Client: A phenylalanine on one of the target's helices lies beneath the binder's CDR2. The target is a nucleotidyltransferase from the Parcubacteria group, and the binder is a nanobody.

Target: MSELKNIRWKQRFENFKRAHMQLEIALKEDTEHNPLFRAALIQTFEFLFELSWKTMNDKLEYEGFALKNPRDVILQALQSEYISDGKAWIGALEMRNALSHMYDEQISIKAEKMIRVEYSPLFKNLYEYLENSI

Starting nanobody: QVQLVESGGGSVQAGGSLRLSCAASGYTSGIFLMAWFRQAPGKGDERVAVIDVGLGMTNYADSVKGRFTISQDNAKNTVYLQMNSLKPEDTALYYCASVSGGPEKSRGVNWGQGTQVTVSS

Predicted structure:
């Protein structure tokens, strides 16, 4: 029973790694002159963010927590020291929610800037924490 | 260098269905996203649907959720857009795009020519 939960978070972490690699590829592209690159960066952020909180939730469930939404998972992950910088993680959640309801050029430009400057380091740090936890 | 070939556009009455296809050829092993966009007269481009071809994850514009489905056939390097319950406001030029992260110089975004979808009342 506990062994299955341990396997589950590690399997989702493999998908997280793939999504993280996709984000790193998208970050290298010139988005200034190609709006399709900006859309690609934003979409990889959305998928990676989803995998981030679900992987953390799977690991928290392995450790005995029962949480139901991404905000609670982020707050518990901060308490459990999976992550730091809670304001930036909550900001990433709010950005993901905004993007899912509206595709707007102004929001897309803001999202790109925040992904490059603030959110990408969050995913890199989580990657390193989870990799060391295997 | 990815080439995208689109098919399936046309005219249909409101409430009808169409299925768009986008076949990718060339350096397809590096593709990690495929997407459908549309451009209606007097509007900017709208991201309609996207699929991460490796992860199988999808996302949809709110305006098409529950009516449109993106899917893939990995053996053919093809994605589809099944469009049901079509409305006149779905009238647009629909185009496919791909995103590649291969190590070769075929990196980046590619797009097709677009196919017109016209929905009449």
């Amino acid at each position: 029973m506990s062994e299955l939960k341990n396997i589950r978070w590690k399997q989702r972490f493999e998908n997280f790694k793939r999504a993280h690699m996709q984000l790193e590829i998208a970050l290298k592209e010139d988005t200034e002159h190609n709006p399709l690159f900006r859309a690609a960066l934003i979409q990889t952020f959305e998928f990676l963010f989803e995998l981030s909180w679900k992987t953390m939730n799977d690991k928290l469930e392995y450790e005995g927590f029962a949480l139901k939404n991404p905000r609670d998972v982020i707050l518990q992950a901060l308490q459990s020291e999976y992550i730091s910088d809670g304001k930036a993680w909550i900001g990433a959640l709010e950005m993901r929610n905004a993007l899912s309801h509206m595709y707007d050029e102004q929001i897309s430009i803001k999202a790109e800037k925040m992904i490059r400057v603030e959110y990408s380091p969050l995913f890199k740090n989580l990657y390193e924490y989870l990799e060391n936890s295997i | 260098q990815v080439q995208l070939v689109e098919s399936g556009g046309g005219s249909v009455q409101a409430g009808g269905s169409l299925r768009l296809s986008c076949a990718a050829s060339g350096y397809t092993s590096g593709i990690f996203l495929m997407a459908w966009f549309r451009q209606a007269p007097g509007k900017g481009d709208e991201r309609v649907a996207v699929i991460d071809v490796g992860l199988g994850m999808t996302n949809y514009a709110d305006s098409v959720k529950g009516r449109f489905t993106i899917s893939q056939d990995n053996a053919k390097n093809t994605v589809y857009l099944q469009m049901n319950s079509l409305k006149p406001e779905d009238t647009a030029l629909y185009y496919c795009a791909s995103v590649s992260g291969g190590p070769e110089k075929s990196r980046g975004v590619n797009w097709g020519q677009g196919t017109q979808v016209t929905v009449s009342s």

Consultant: That is target Phe47, numbering each chain sequentially rather than by an antibody scheme. All structures here are computed, and each mutation's effect is inferred from the modelled interface, not measured.

Client: What does Arg107Leu do in CDR3? The arginine only grazes target Glu29.

Consultant: Predicted affinity is higher, making this mutant the current lead. Leucine rests against target Ala26, Glu29 and Phe37, and its backbone hydrogen-bonds to Glu29. This patch seems to suit a hydrophobic side chain.

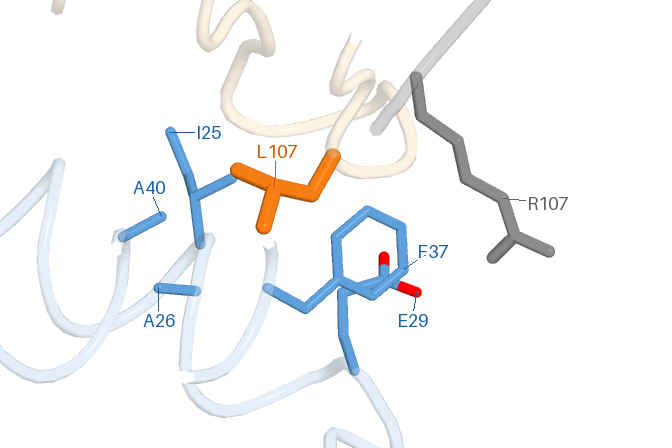
Arg107Leu near target Ala26, Glu29 and Phe37, with the old side chain gray, the new one orange and target residues blue. Only one of the repeated predictions is pictured each time, with dashes for its possible hydrogen bonds; some don't hold up in repeat predictions, and the text doesn't count them.

Client: And Leu107His, replacing that leucine on the same patch?

Consultant: The modelled interface deteriorates sharply. Histidine hydrogen-bonds to target Glu29 but leaves Ala26 and Phe37, suggesting that a polar bond cannot replace the hydrophobic contact.

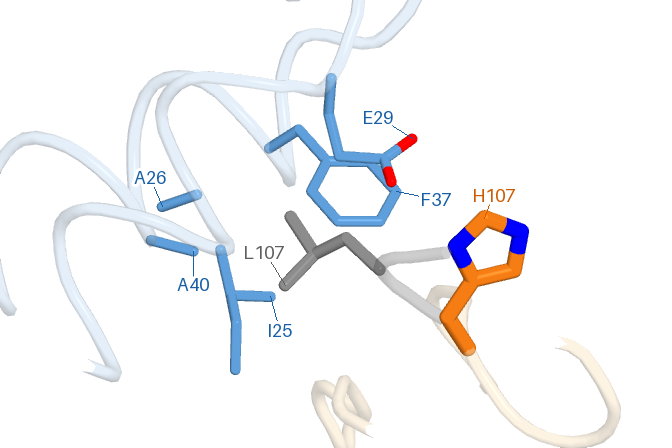
Leu107His near target Ala26, Glu29 and Phe37.

Client: Val53Thr/Gly101Ile? Val53 has no stable contact, and Gly101 brushes target Ile25.

Consultant: The pair is expected to enhance affinity and joins the current lead. Ile101 nestles against target Ile25, while Thr53 finds no partner. The added nonpolar contact is a plausible cause, though neither mutation is isolated.

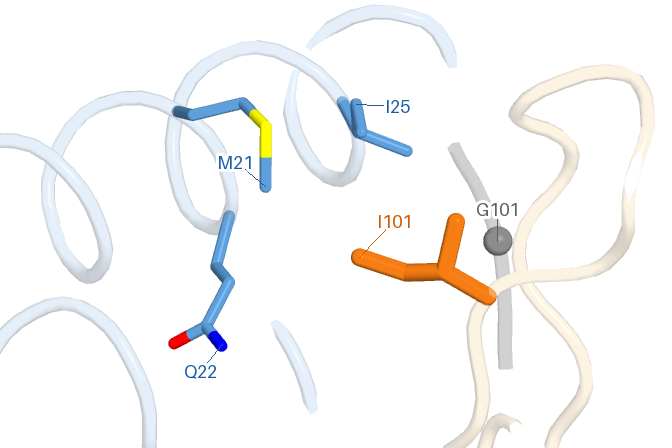
Gly101Ile near target Gln22 and Ile25.

Client: Leu33Ser, in CDR1? The leucine lies against target Gln43 and Phe47.

Consultant: Predicted affinity is lower. Serine hydrogen-bonds to target Gln43 but is probably too small to cover Phe47, and binder Arg47 loses its bond to Gln43.

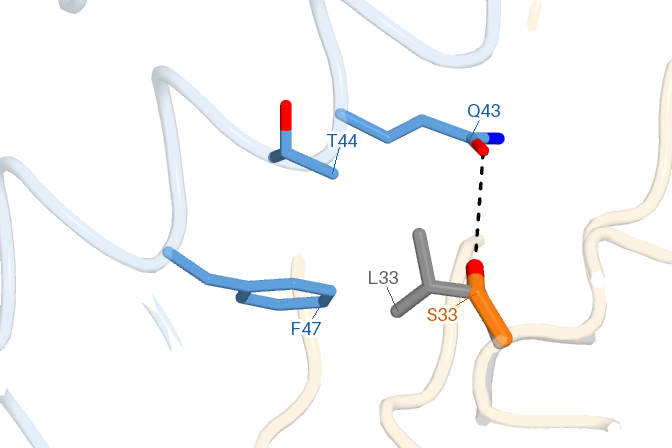
Leu33Ser near target Gln43 and Phe47.

Client: Phe32Ser/Val50Tyr? Phe32 contacts target Gln22 and Thr44; Val50 contacts target Gln43 and Phe47.

Consultant: Together they are expected to reduce affinity greatly. Ser32 hydrogen-bonds to target Gln22 and Tyr50 to target Glu46, but binder Arg47 and Asn59 lose hydrogen bonds. Lost aromatic contact, crowding by tyrosine, or both could be responsible.

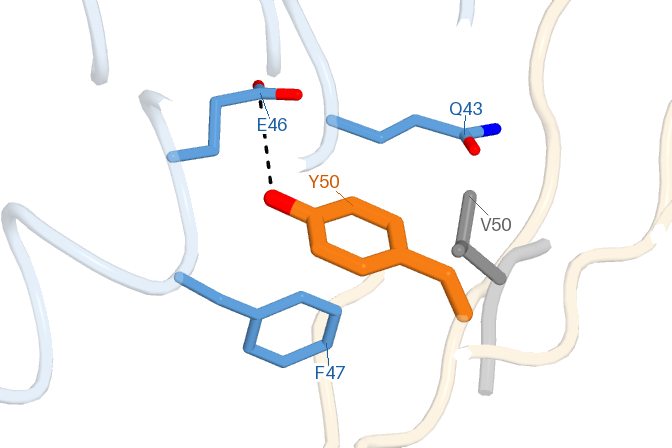
Val50Tyr near target Gln43, Glu46 and Phe47.

Client: Asn59Leu/Val99Ile? Asn59 hydrogen-bonds to target Glu46 and touches Phe47; Val99 sits on target Ala40.

Consultant: The modelled interface deteriorates. Leu59 touches the same residues without the hydrogen bond, while Ile99 also reaches target Gln43, which loses its bond to binder Arg47. Those polar links may matter more than added bulk.

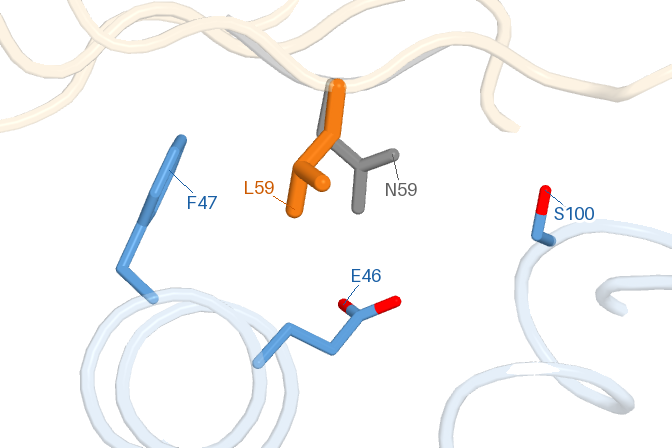
Asn59Leu near target Glu46 and Phe47.

Client: Leu55Arg/Asn59Asp? Leu55 touches target Asn15, and Asn59 has that bond to target Glu46.

Consultant: Predicted affinity is far lower, with no reliable placement of the binder. Charge repulsion is conceivable, since Asp59 would face target Glu46 and Arg55 would approach target Arg18, but no contacts confirm it.

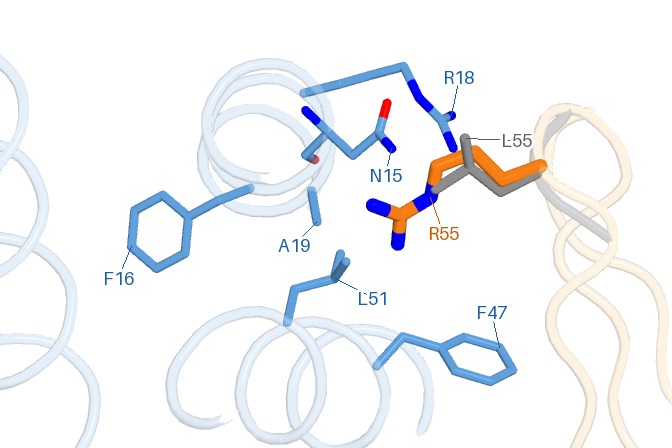
Leu55Arg, overlaid on the earlier design's pose, near target Asn15 and Arg18.

Client: Leu33Tyr/Thr58Ala? Leu33 meets target Gln43 and Phe47, and Thr58 skims that phenylalanine.

Consultant: The modelled interface deteriorates badly. Tyr33 adds contact with target Thr44 and a hydrogen bond to Gln22, while Ala58 stays marginal. Binder Asn59 loses its bond to target Glu46, perhaps because the larger ring shifts the fit.

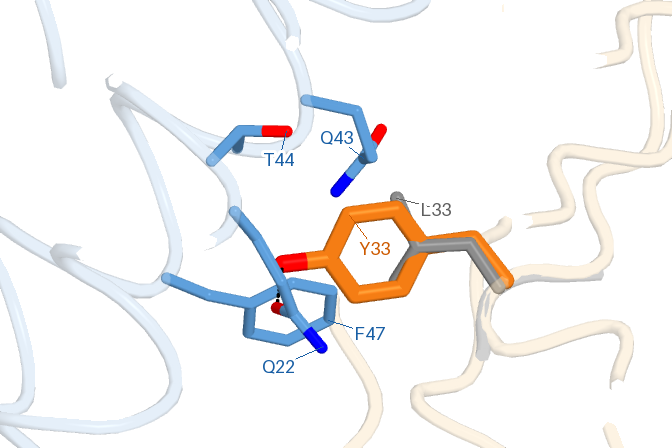
Leu33Tyr near target Gln22, Gln43, Thr44 and Phe47.

Client: Gly102Leu/Val109Ala? Gly102 has no lasting contact; Val109 lies on target Leu36 and Phe37.

Consultant: Predicted affinity rises, and both enter the current lead. Ala109 keeps those partners, and Leu102 gains none. Binder Ala97 now meets target Leu36, and binder Asp52 regains a hydrogen bond to target Gln22. Alanine may allow closer seating, or Leu102 may reshape the loop.

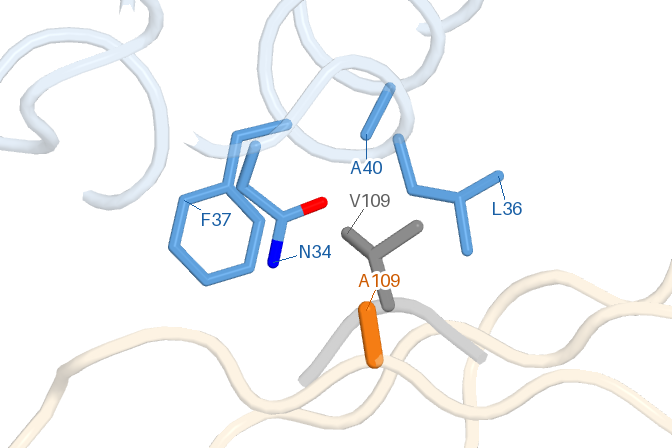
Val109Ala near target Leu36 and Phe37.

Client: Thr53Val/Lys105Gly? Thr53 has no regular partner, and Lys105 hardly reaches target Ile25.

Consultant: Predicted affinity is essentially unchanged, so the current lead stays. Both positions remain peripheral, which probably explains it.

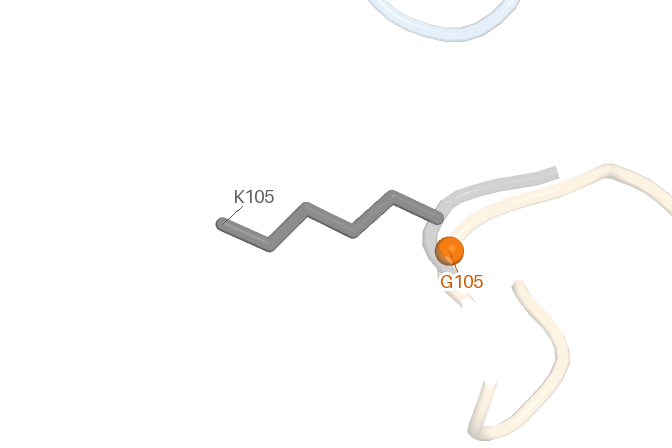
Lys105Gly, with no target residue close enough to draw.

Client: Ser106Asp? The serine grazes target Ile25 and Glu29.

Consultant: The modelled interface holds steady. Aspartate puts negative charge near target Glu29, but solvent may screen the repulsion.

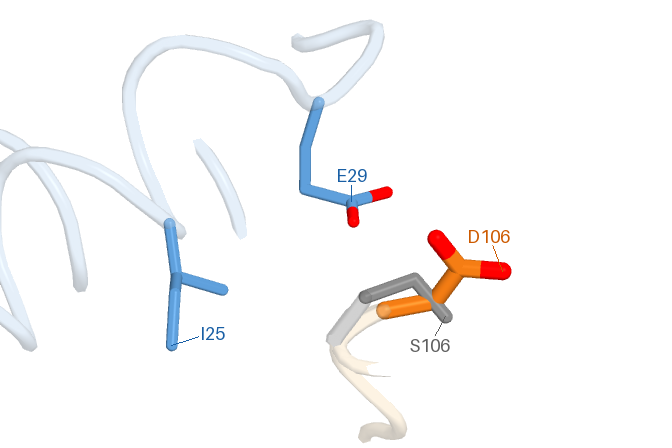
Ser106Asp near target Ile25 and Glu29.

Client: Phe32Ser/Met57Trp? Phe32 rests on target Gln22; Met57 spans target Phe47, Glu50 and Leu51.

Consultant: This mutant is expected to reduce affinity substantially. Ser32 scarcely touches target Gln22, and Trp57 leaves target Leu51 for Gln43 and Glu46. Both mutants containing Ser32 fare poorly, which casts suspicion on it without clearing the tryptophan.

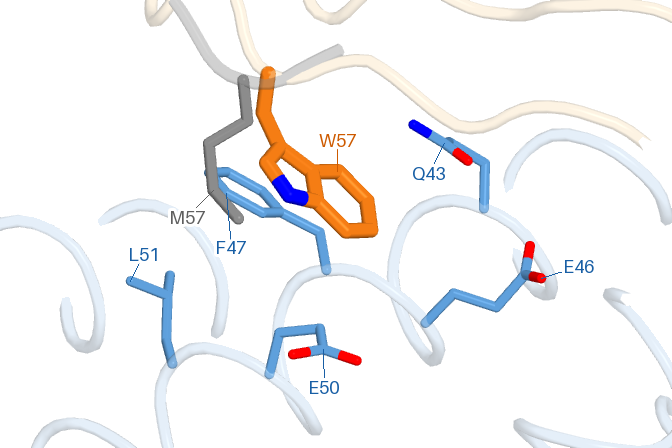
Met57Trp near target Glu46, Phe47, Glu50 and Leu51.

Client: Gly108Ser, where glycine just brushes target Phe37?

Consultant: Predicted affinity stays about level. Serine is equally marginal, and extra contacts from binder Asp62 to target Ser100 and His101 bring no evident benefit.

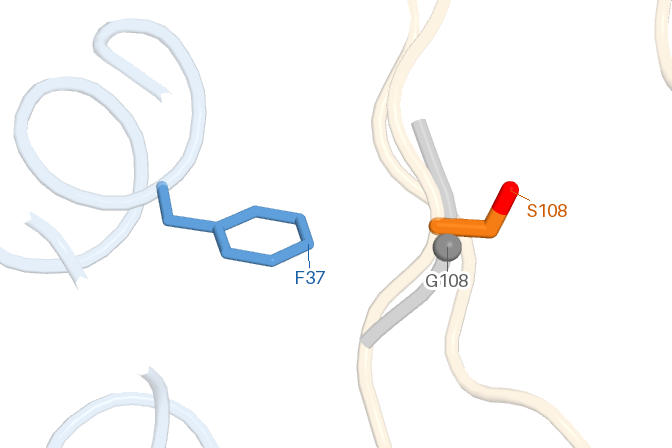
Gly108Ser near target Phe37.

Client: Leu55Phe/Gly108Leu? Leu55 contacts target Asn15 and Arg18, while Gly108 skims target Phe37.

Consultant: The modelled interface deteriorates markedly. Phe55 trades target Arg18 for Phe47, Leu108 stays marginal, and binder Arg47 loses its bond to target Gln43. Either larger side chain could disturb the fit.

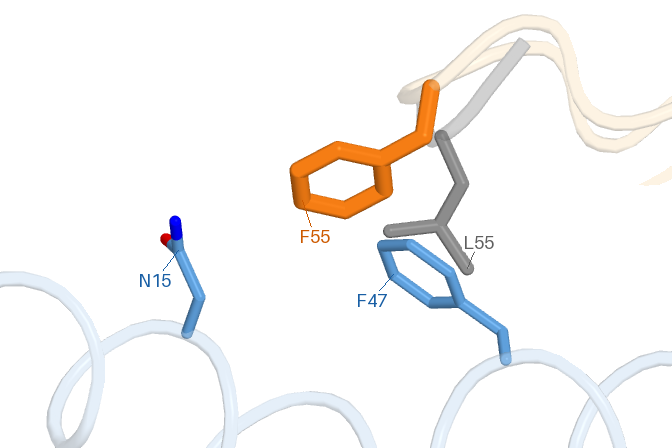
Leu55Phe near target Asn15 and Phe47, with the old binder overlaid on the new pose.

Client: Ser106Thr, at that glancing contact with target Ile25 and Glu29?

Consultant: No appreciable change in affinity is expected. Threonine touches them just as lightly.

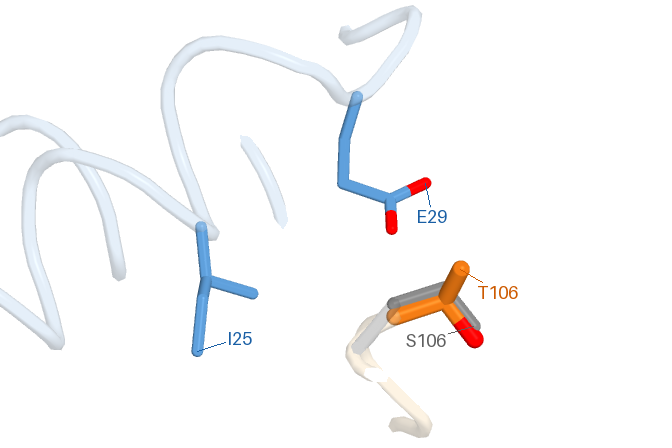
Ser106Thr near target Ile25 and Glu29.

Client: Lys105Val/Leu107Tyr? Lys105 grazes target Ile25; Leu107 covers target Ile25, Ala26, Glu29 and Phe37.

Consultant: Predicted affinity falls. Val105 has no stable contact, while Tyr107 keeps leucine's partners and adds hydrogen bonds to the target backbone at Gln22 and Ala26. The contacts don't explain the decline.

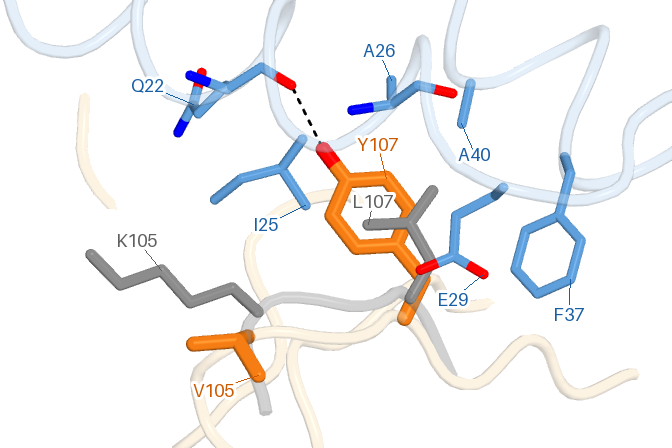
Lys105Val/Leu107Tyr near target Gln22, Ile25, Ala26, Glu29 and Phe37.

Client: Leu55Ile/Ser106Thr? Leu55 touches target Asn15 and Arg18; Ser106 skims target Ile25 and Glu29.

Consultant: The modelled interface is about as good as before. Ile55 keeps target Asn15 but drops Arg18, and Thr106 remains peripheral. A similarly sized aliphatic residue seems tolerated at 55.

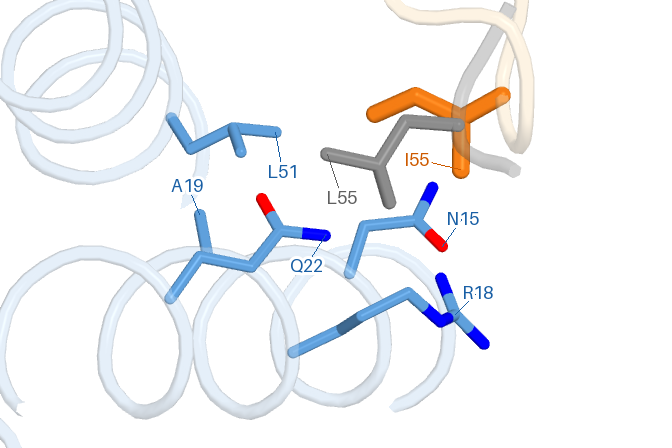
Leu55Ile near target Asn15 and Arg18.

Client: Which design comes out best?

Consultant: The current lead, carrying Val53Thr/Gly101Ile/Gly102Leu/Arg107Leu/Val109Ala. Its interface is confidently modelled, and its predicted affinity is far higher than the starting nanobody's.

Final nanobody: QVQLVESGGGSVQAGGSLRLSCAASGYTSGIFLMAWFRQAPGKGDERVAVIDTGLGMTNYADSVKGRFTISQDNAKNTVYLQMNSLKPEDTALYYCASVSILPEKSLGANWGQGTQVTVSS

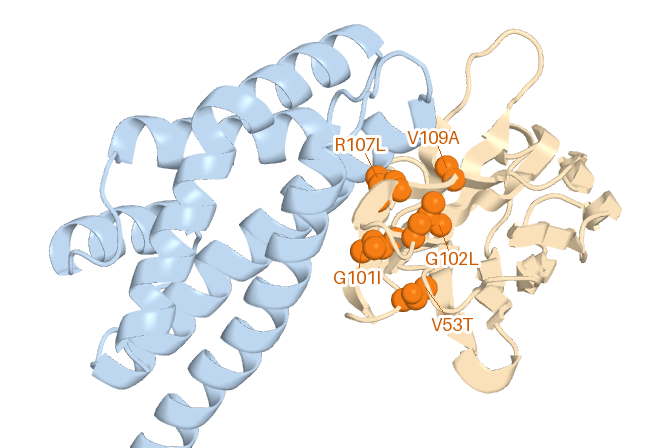
The final complex, with the target pale blue, the binder pale orange and side chains that differ from the start as orange spheres.

Client: What does this target want from a binder?

Consultant: The predictions favor moderately sized nonpolar side chains from CDR3. Leu107 against target Ile25, Ala26, Glu29 and Phe37 has the clearest support. Ile101 on target Ile25 and Ala109 on target Leu36 and Phe37 also belong to favored designs, though each arrives with another mutation.

Around target Phe47 and its neighbors, they favor keeping binder Phe32, Leu33, Val50 and Met57, with leucine or isoleucine at 55. They also favor preserving the hydrogen bonds from binder Arg47 and Asn59 to target Gln43 and Glu46. Binder position 106 is tolerant, and 108 accepts serine.

They disfavor trading hydrophobic contact for a hydrogen bond at binder positions 33 or 107. On the weaker evidence of paired mutations, they also disfavor serine at 32, new charges at 55 and 59, and aromatic rings at 33, 50, 55, 57 or 107.